The target is a PemK family transcriptional regulator from bacteria.

Target sequence: MRRGEVRWHTFAAPDKRRPVLILTRASAIGFLNTLTVAPITSTMRGIPSEVFLDRADGFPADCAVNLDHIQTVPKAHLGSLIASLSSERMMEVQRATSFALGFDSSLI

Starting binder sequence: DDDANISKEQLIALAKRSIANVETKGKEFMALAKTGPMPSEKARQGRKKLVATIAKNLLKVFKEELKELQ

Co-folded model of the target and the binder:
């Protein structure tokens, strides 16, 4: 399990099973019971905090990583691996997160 | 993978720096959202909400991460 993996997660009611992108550093995952994730949805609002994914990323339809909804989930509740995002996509994730805050890449 | 050999102590220090950076950058970017050039007032309100949402969520997750590491 590492940063850049997309896995299934079931959120609280109403029951919504959604892909989530793991943002927690690989070296930190072993020390933690909760991981930082961003949900992936088919609703695309066209805002700068979204990263669009497509078939090249291993997704059957267009969808978006929602970085304005970064949150924590229990590590033990993360489901099966769906995909691992490329280094290029992870740079887009960093830029979208830093879009409003000027987030330094050395911190992700 | 830059973080493959980072110790737990270094992760604690990194989380603390991340919290401080979000606090500082959040204030800077909120000030820019309030007073900087925008195409419309609707765009300004959207940017203010986005800055506040991202800063709030990042602080929450870094503080939770720090608490778990300690």
């Amino acid at each position: 399990m590492r940063r850049g993996e997309v896995r299934w997660h079931t959120f609280a009611a109403p029951d919504k099973r959604r892909p989530v992108l793991i943002l927690t550093r690989a070296s930190a995952i072993g020390f933690l019971n909760t991981l930082t994730v961003a949900p992936i949805t088919s609703t695309m609002r066209g805002i700068p905090s979204e990263v669009f994914l497509d078939r090249a990323d291993g997704f059957p339809a267009d969808c978006a990583v929602n970085l304005d909804h970064i949150q924590t989930v229990p590590k033990a509740h993360l489901g099966s691996l769906i995909a691992s995002l490329s280094s290029e996509r992870m740079m887009e994730v960093q830029r979208a997160t830093s879009f409003a805050l000027g987030f330094d890449s050395s911190l992700i | 993978d830059d973080d493959a050999n980072i110790s737990k102590e270094q992760l604690i220090a990194l989380a603390k720096r991340s919290i401080a950076n979000v606090e500082t950058k959040g204030k800077e970017f909120m000030a820019l959202a309030k007073t900087g050039p925008m195409p419309s007032e609707k765009a300004r309100q959207g940017r203010k909400k986005l800055v506040a949402t991202i800063a709030k969520n990042l602080l929450k997750v870094f503080k939770e991460e720090l608490k778990e590491l300690q």

All structures and binding effects described here are computed predictions, not measurements.

## Candidate 1: Leu11 to Trp

The predicted effect of changing binder Leu11 to Trp is negative, so the starting design remains the reference, the best design so far. In the binder's first helix, Leu11 rests against target Ala28 and Phe31. With tryptophan, the binder cannot be placed reliably, perhaps because the large ring does not fit.

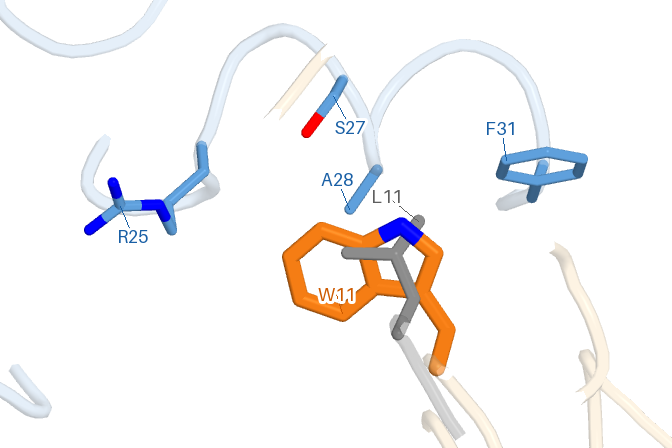
Leu11 to Trp near target Ala28 and Phe31, with the old side chain gray, the new one orange and target residues blue. These views use one predicted model apiece and draw its polar contacts as dashes; the discussion ignores those that don't recur across predictions.

## Candidate 2: Ile54 to Met

Predicted affinity after Ile54 to Met is greatly improved. From the binder's second helix, isoleucine contacts target Asp68 and Leu101, whereas methionine meets Ser49, Asp68 and Thr97. Its flexible, unbranched chain probably follows this surface better. This candidate becomes the reference.

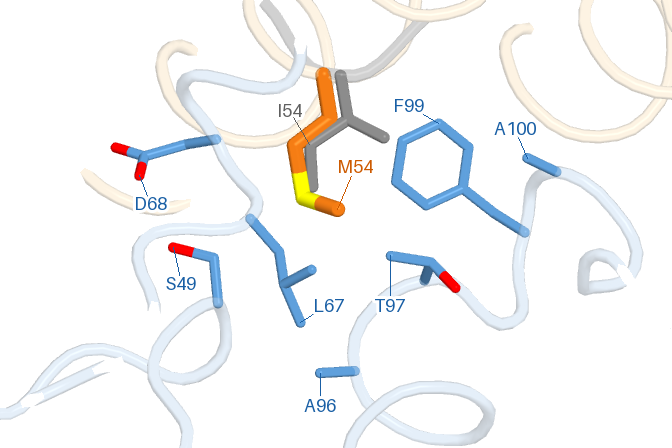
Ile54 to Met, with target Ser49, Asp68 and Thr97.

## Candidate 3: Ile6 to Leu, Lys8 to Arg

Versus the reference, the candidate with Ile6 to Leu and Lys8 to Arg is predicted to bind far better. Either residue at binder loop position 6 only grazes target Arg25 and Ser27, and either at position 8, in the first helix, lies against target Phe31. Arginine can stack on aromatic rings, but the unchanged contacts neither explain the gain nor assign credit. Both substitutions carry forward.

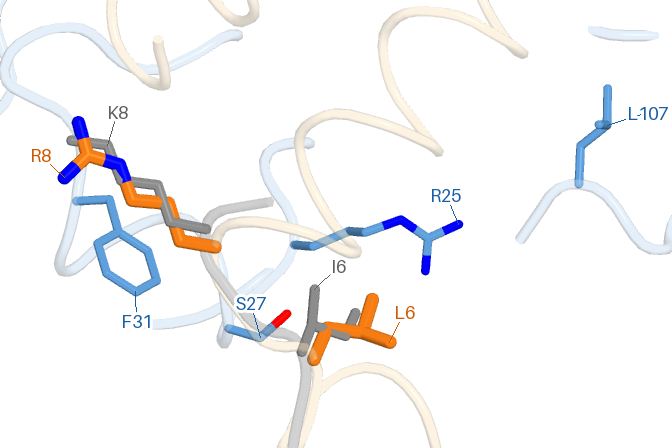
Ile6 to Leu and Lys8 to Arg, with target Arg25, Ser27 and Phe31.

## Candidate 4: Leu58 to Ile, Glu68 to Met

With Leu58 to Ile and Glu68 to Met in the second helix, modelled binding is far weaker than for the reference. Binder position 58 trades target Thr97 for Phe103 while keeping Leu101. Binder Glu68 hydrogen-bonds to the backbone of target Asn33 and Thr34 and to the Thr34 side chain; methionine retains only contact with target Leu32. Losing those bonds is a plausible cost, although either substitution could contribute.

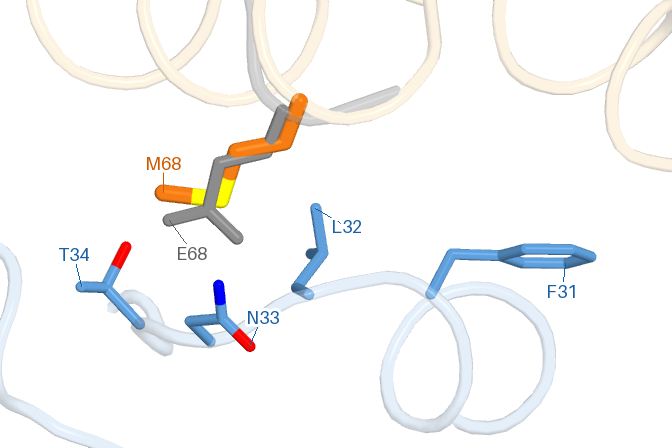
Glu68 to Met, with target Leu32, Asn33 and Thr34.

## Candidate 5: Glu68 to Leu

The computed outcome of Glu68 to Leu is a large loss of binding. No dependable bound arrangement emerges. This substitution isolates binder position 68 and suggests that hydrophobic bulk cannot replace a carboxylate that accepts hydrogen bonds from target Asn33 and Thr34.

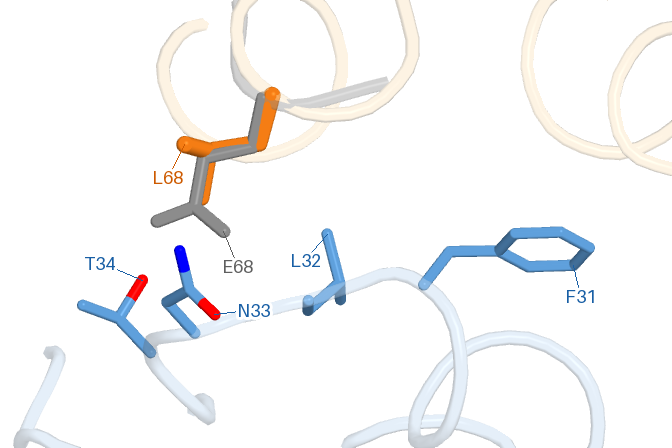
Glu68 to Leu, with target Phe31 through Thr34.

## Candidate 6: Leu6 to Phe, Leu69 to Pro

The effect of Leu6 to Phe with Leu69 to Pro on predicted binding is strongly negative, and the binder's placement becomes uncertain. In the reference, binder Leu6 hardly reaches the target, while Leu69 sits against target Phe31 and Leu32. Proline may distort the end of the second helix beside binder Glu68, though the phenylalanine could also be responsible.

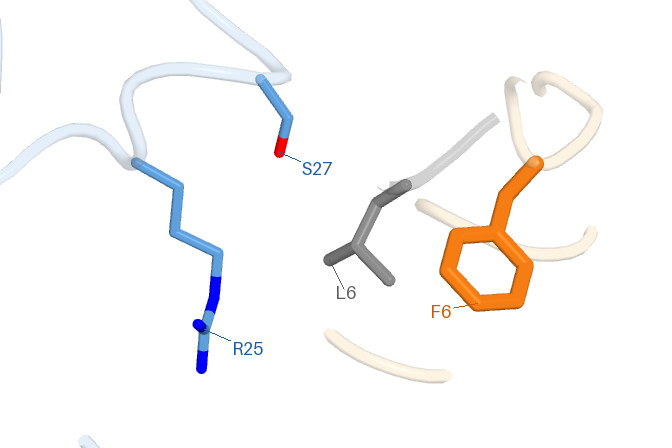
Leu6 to Phe, laid onto the earlier design's pose, with target Arg25 and Ser27.

## Candidate 7: Asn57 to His, Glu68 to Asn

Expected affinity after Asn57 to His and Glu68 to Asn is sharply reduced, with no trustworthy model of the complex. Both original residues hydrogen-bond from the second helix to the target backbone, binder Asn57 doing so at target Asp68. An asparagine at binder position 68 may be too short to keep the glutamate's bonds, but its effect cannot be separated from the histidine's.

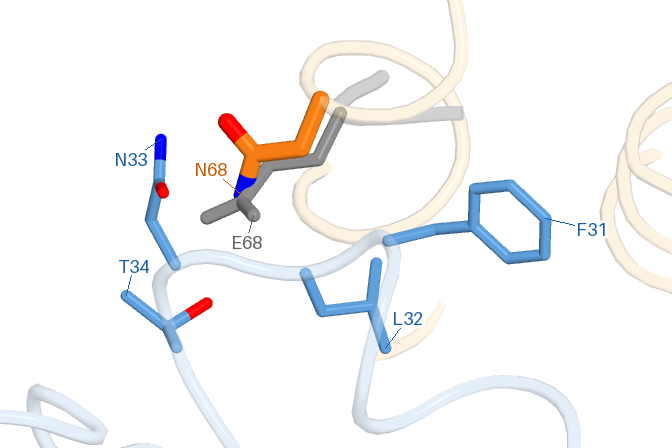
Glu68 to Asn, with target Leu32, Asn33 and Thr34.

## Candidate 8: Asp3 to Gly, Glu65 to Arg

Compared with the reference, the candidate carrying Asp3 to Gly and Glu65 to Arg is predicted to bind far worse. Binder loop position 3 loses its contact with target Arg25. In the second helix, Arg65 touches target Leu32 as glutamate does, but the binder shifts on the target. Both substitutions make the binder more positive, which may be unfavorable near a target arginine.

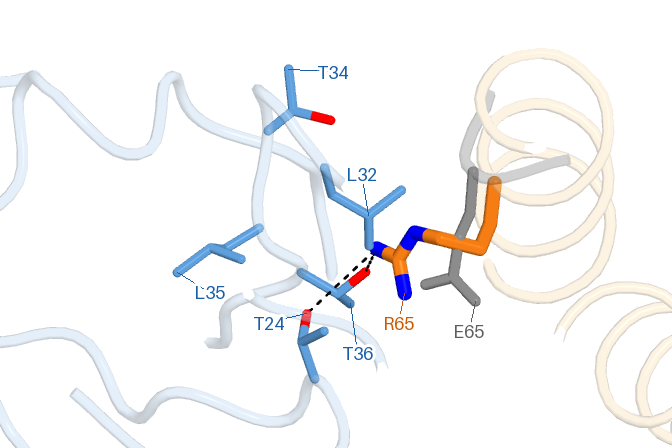
Glu65 to Arg, with target Leu32, Thr34 and Thr36.

## Candidate 9: Phe29 to Ala, Glu64 to Gln

With Phe29 to Ala and Glu64 to Gln in place, computed binding is stronger than for the reference. In the first helix, Ala29 keeps contact with target Leu101 but loses Gly102. In the second, Gln64 still touches target Thr72 without the former hydrogen bond. These local losses do not explain the gain, though a new contact between binder Asp2 and target Arg3 may help. Both substitutions enter the reference.

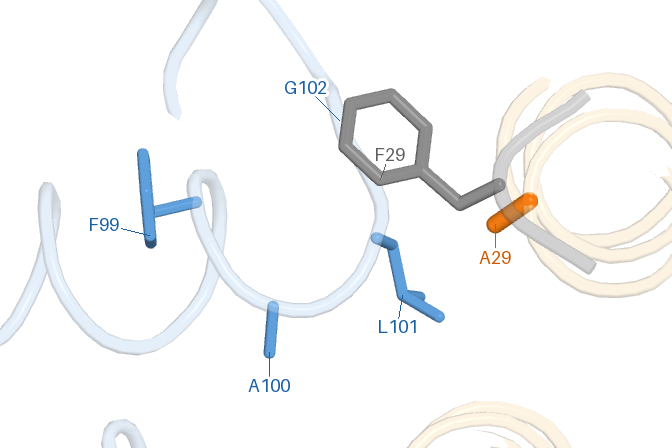
Phe29 to Ala, with target Leu101 and Gly102.

## Candidate 10: Leu14 to Trp, Asn57 to His

The outcome of Leu14 to Trp with Asn57 to His is a large predicted loss of binding. Position 14, in the binder's first helix, still meets target Arg25, and His57 preserves the hydrogen bond to the backbone of target Asp68. Both new side chains are bulkier, but the contacts leave the loss unexplained.

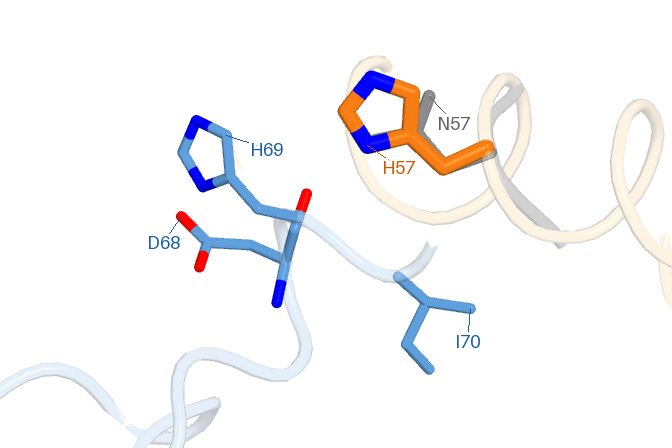
Asn57 to His, with target Asp68, His69 and Ile70.

## Candidate 11: Asn21 to Met, Arg47 to Met

The modelled effect of Asn21 to Met and Arg47 to Met on binding is roughly neutral, and the reference stands. In the first helix, Met21 settles against target Phe103, which asparagine only brushes. In the second, Met47 gives up arginine's contact with target Ala100 and merely skims Phe99. Binder Asp2 also leaves target Arg3, so gains and losses may cancel.

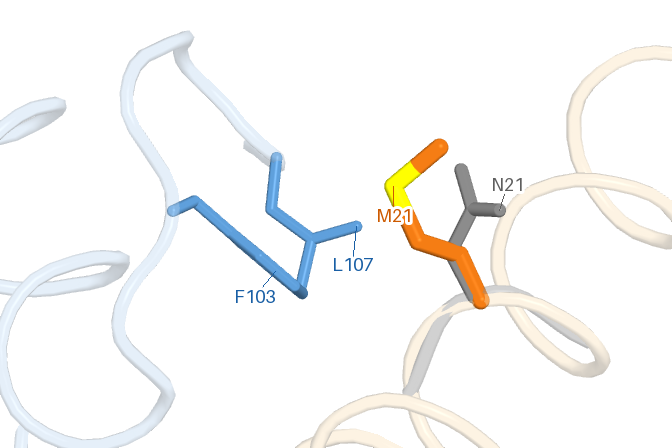
Asn21 to Met, with target Phe103 and Leu107.

## Candidate 12: Met54 to Thr, Glu68 to Trp

Predicted affinity after Met54 to Thr and Glu68 to Trp is greatly reduced, and the bound geometry is uncertain. In the reference, binder Met54 nestles among target Leu67, Asp68, Thr97, Ala100 and Leu101. Threonine is probably too short to fill that space, while tryptophan lacks the hydrogen-bond acceptors of binder Glu68. Either change could account for the loss.

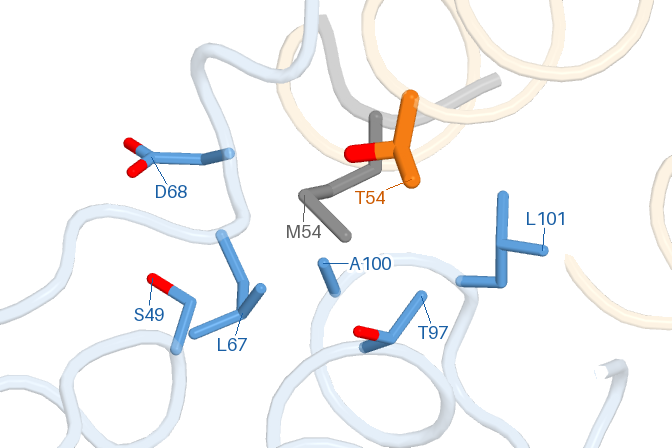
Met54 to Thr, with target Leu67, Asp68, Thr97, Ala100 and Leu101.

## Candidate 13: Val22 to Tyr, Ala29 to Val

Against the reference, the candidate with Val22 to Tyr and Ala29 to Val is expected to bind far worse. Binder position 22 keeps target Phe103 but exchanges Leu107 for Leu101, and position 29 moves from target Leu101 to Gly102. Binder Arg47 gains a salt bridge to target Asp104, yet binder Leu50, Thr53 and Met54 all lose some packing. Added bulk on the first helix may unsettle the second.

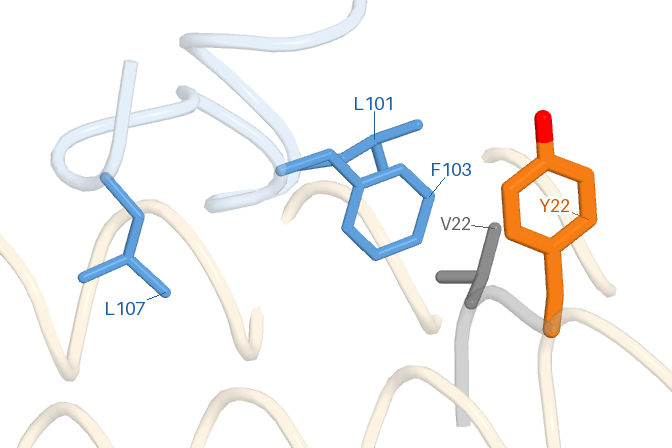
Val22 to Tyr, with target Leu101, Phe103 and Leu107.

## Candidate 14: Leu11 to Ser

With Leu11 to Ser in place, predicted binding is weaker than for the reference. The small, polar serine scarcely reaches target Ala28 and Phe31, which leucine covers, and binder Asp2 loses target Arg3. Since tryptophan also fares worse here, the site appears to prefer a medium-sized hydrophobic side chain.

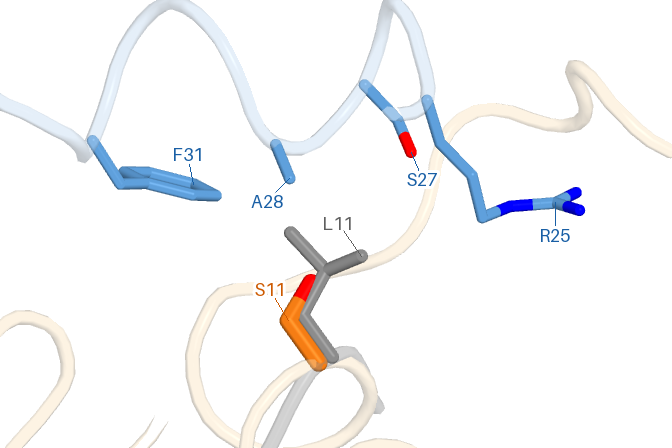
Leu11 to Ser, with target Ala28 and Phe31.

## Candidate 15: Leu50 to Gln, Val51 to Tyr

Leu50 to Gln with Val51 to Tyr brings a large loss of computed binding. In the second helix, Gln50 gives up leucine's contact with target Pro48, while Tyr51 presses on target Ala100 and Leu101, which valine only brushes. Binder Asp2, Thr53 and Leu58 also lose contacts. Lost hydrophobic packing, crowding by the ring, or both may be the cause.

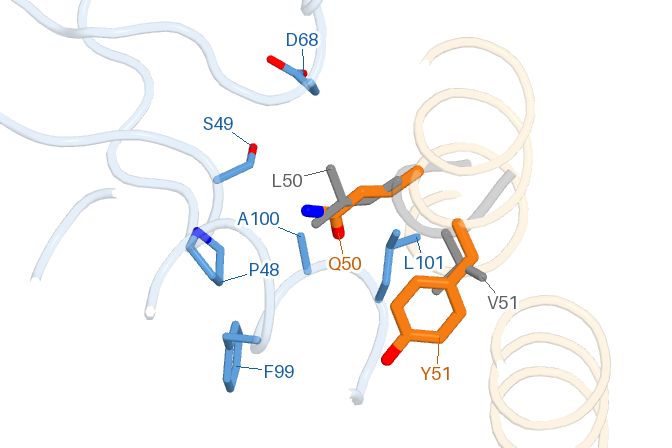
Leu50 to Gln and Val51 to Tyr, with target Pro48, Ala100 and Leu101.

## Candidate 16: Asn21 to Leu, Phe62 to Val

The predicted effect of Asn21 to Leu and Phe62 to Val is about neutral, so neither is kept. Binder position 21 stays at the edge of target Leu107. In the second helix, Val62 loses phenylalanine's packing on that residue and just reaches target Ile108. Binder Leu58 now contacts target Leu107 and binder Ser18 hydrogen-bonds to its backbone, possibly compensating.

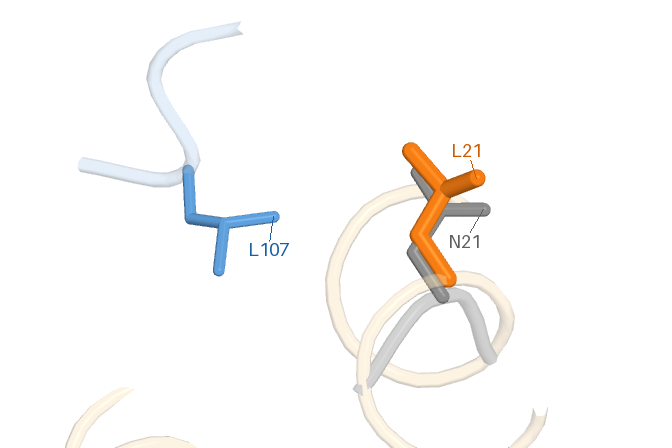
Asn21 to Leu, with target Leu107.

## What the target wants

Candidate 9 is the best overall, with a confidently modelled interface and far better predicted binding than the start. It carries Ile6 to Leu, Lys8 to Arg, Phe29 to Ala, Ile54 to Met and Glu64 to Gln.

Final binder sequence: DDDANLSREQLIALAKRSIANVETKGKEAMALAKTGPMPSEKARQGRKKLVATMAKNLLKVFKQELKELQ

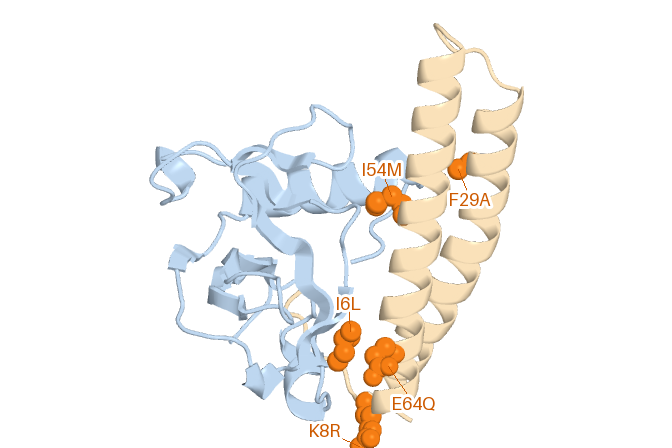
The final complex, with the target pale blue, the binder pale orange and side chains that differ from the start as orange spheres.

The predictions favor two anchors on the binder's second helix: a flexible methionine at 54, reaching between target Leu67, Thr97 and Leu101, and a glutamate at 68, hydrogen-bonding to target Asn33 and Thr34. On the first helix, they favor a medium hydrophobic residue, Leu11, against target Ala28 and Phe31.

Evidence from paired substitutions is less certain. It supports binder Leu6 with Arg8, and Ala29 with Gln64, as well as keeping Asp3, Leu50, Asn57 and Leu69. Binder positions 21, 47 and 62 appear more tolerant.

The predictions argue against replacing binder Glu68 or making position 11 much larger or small and polar. More tentatively, they disfavor proline at 69, arginine at 65, and aromatic rings in place of Leu14, Val22 or Val51.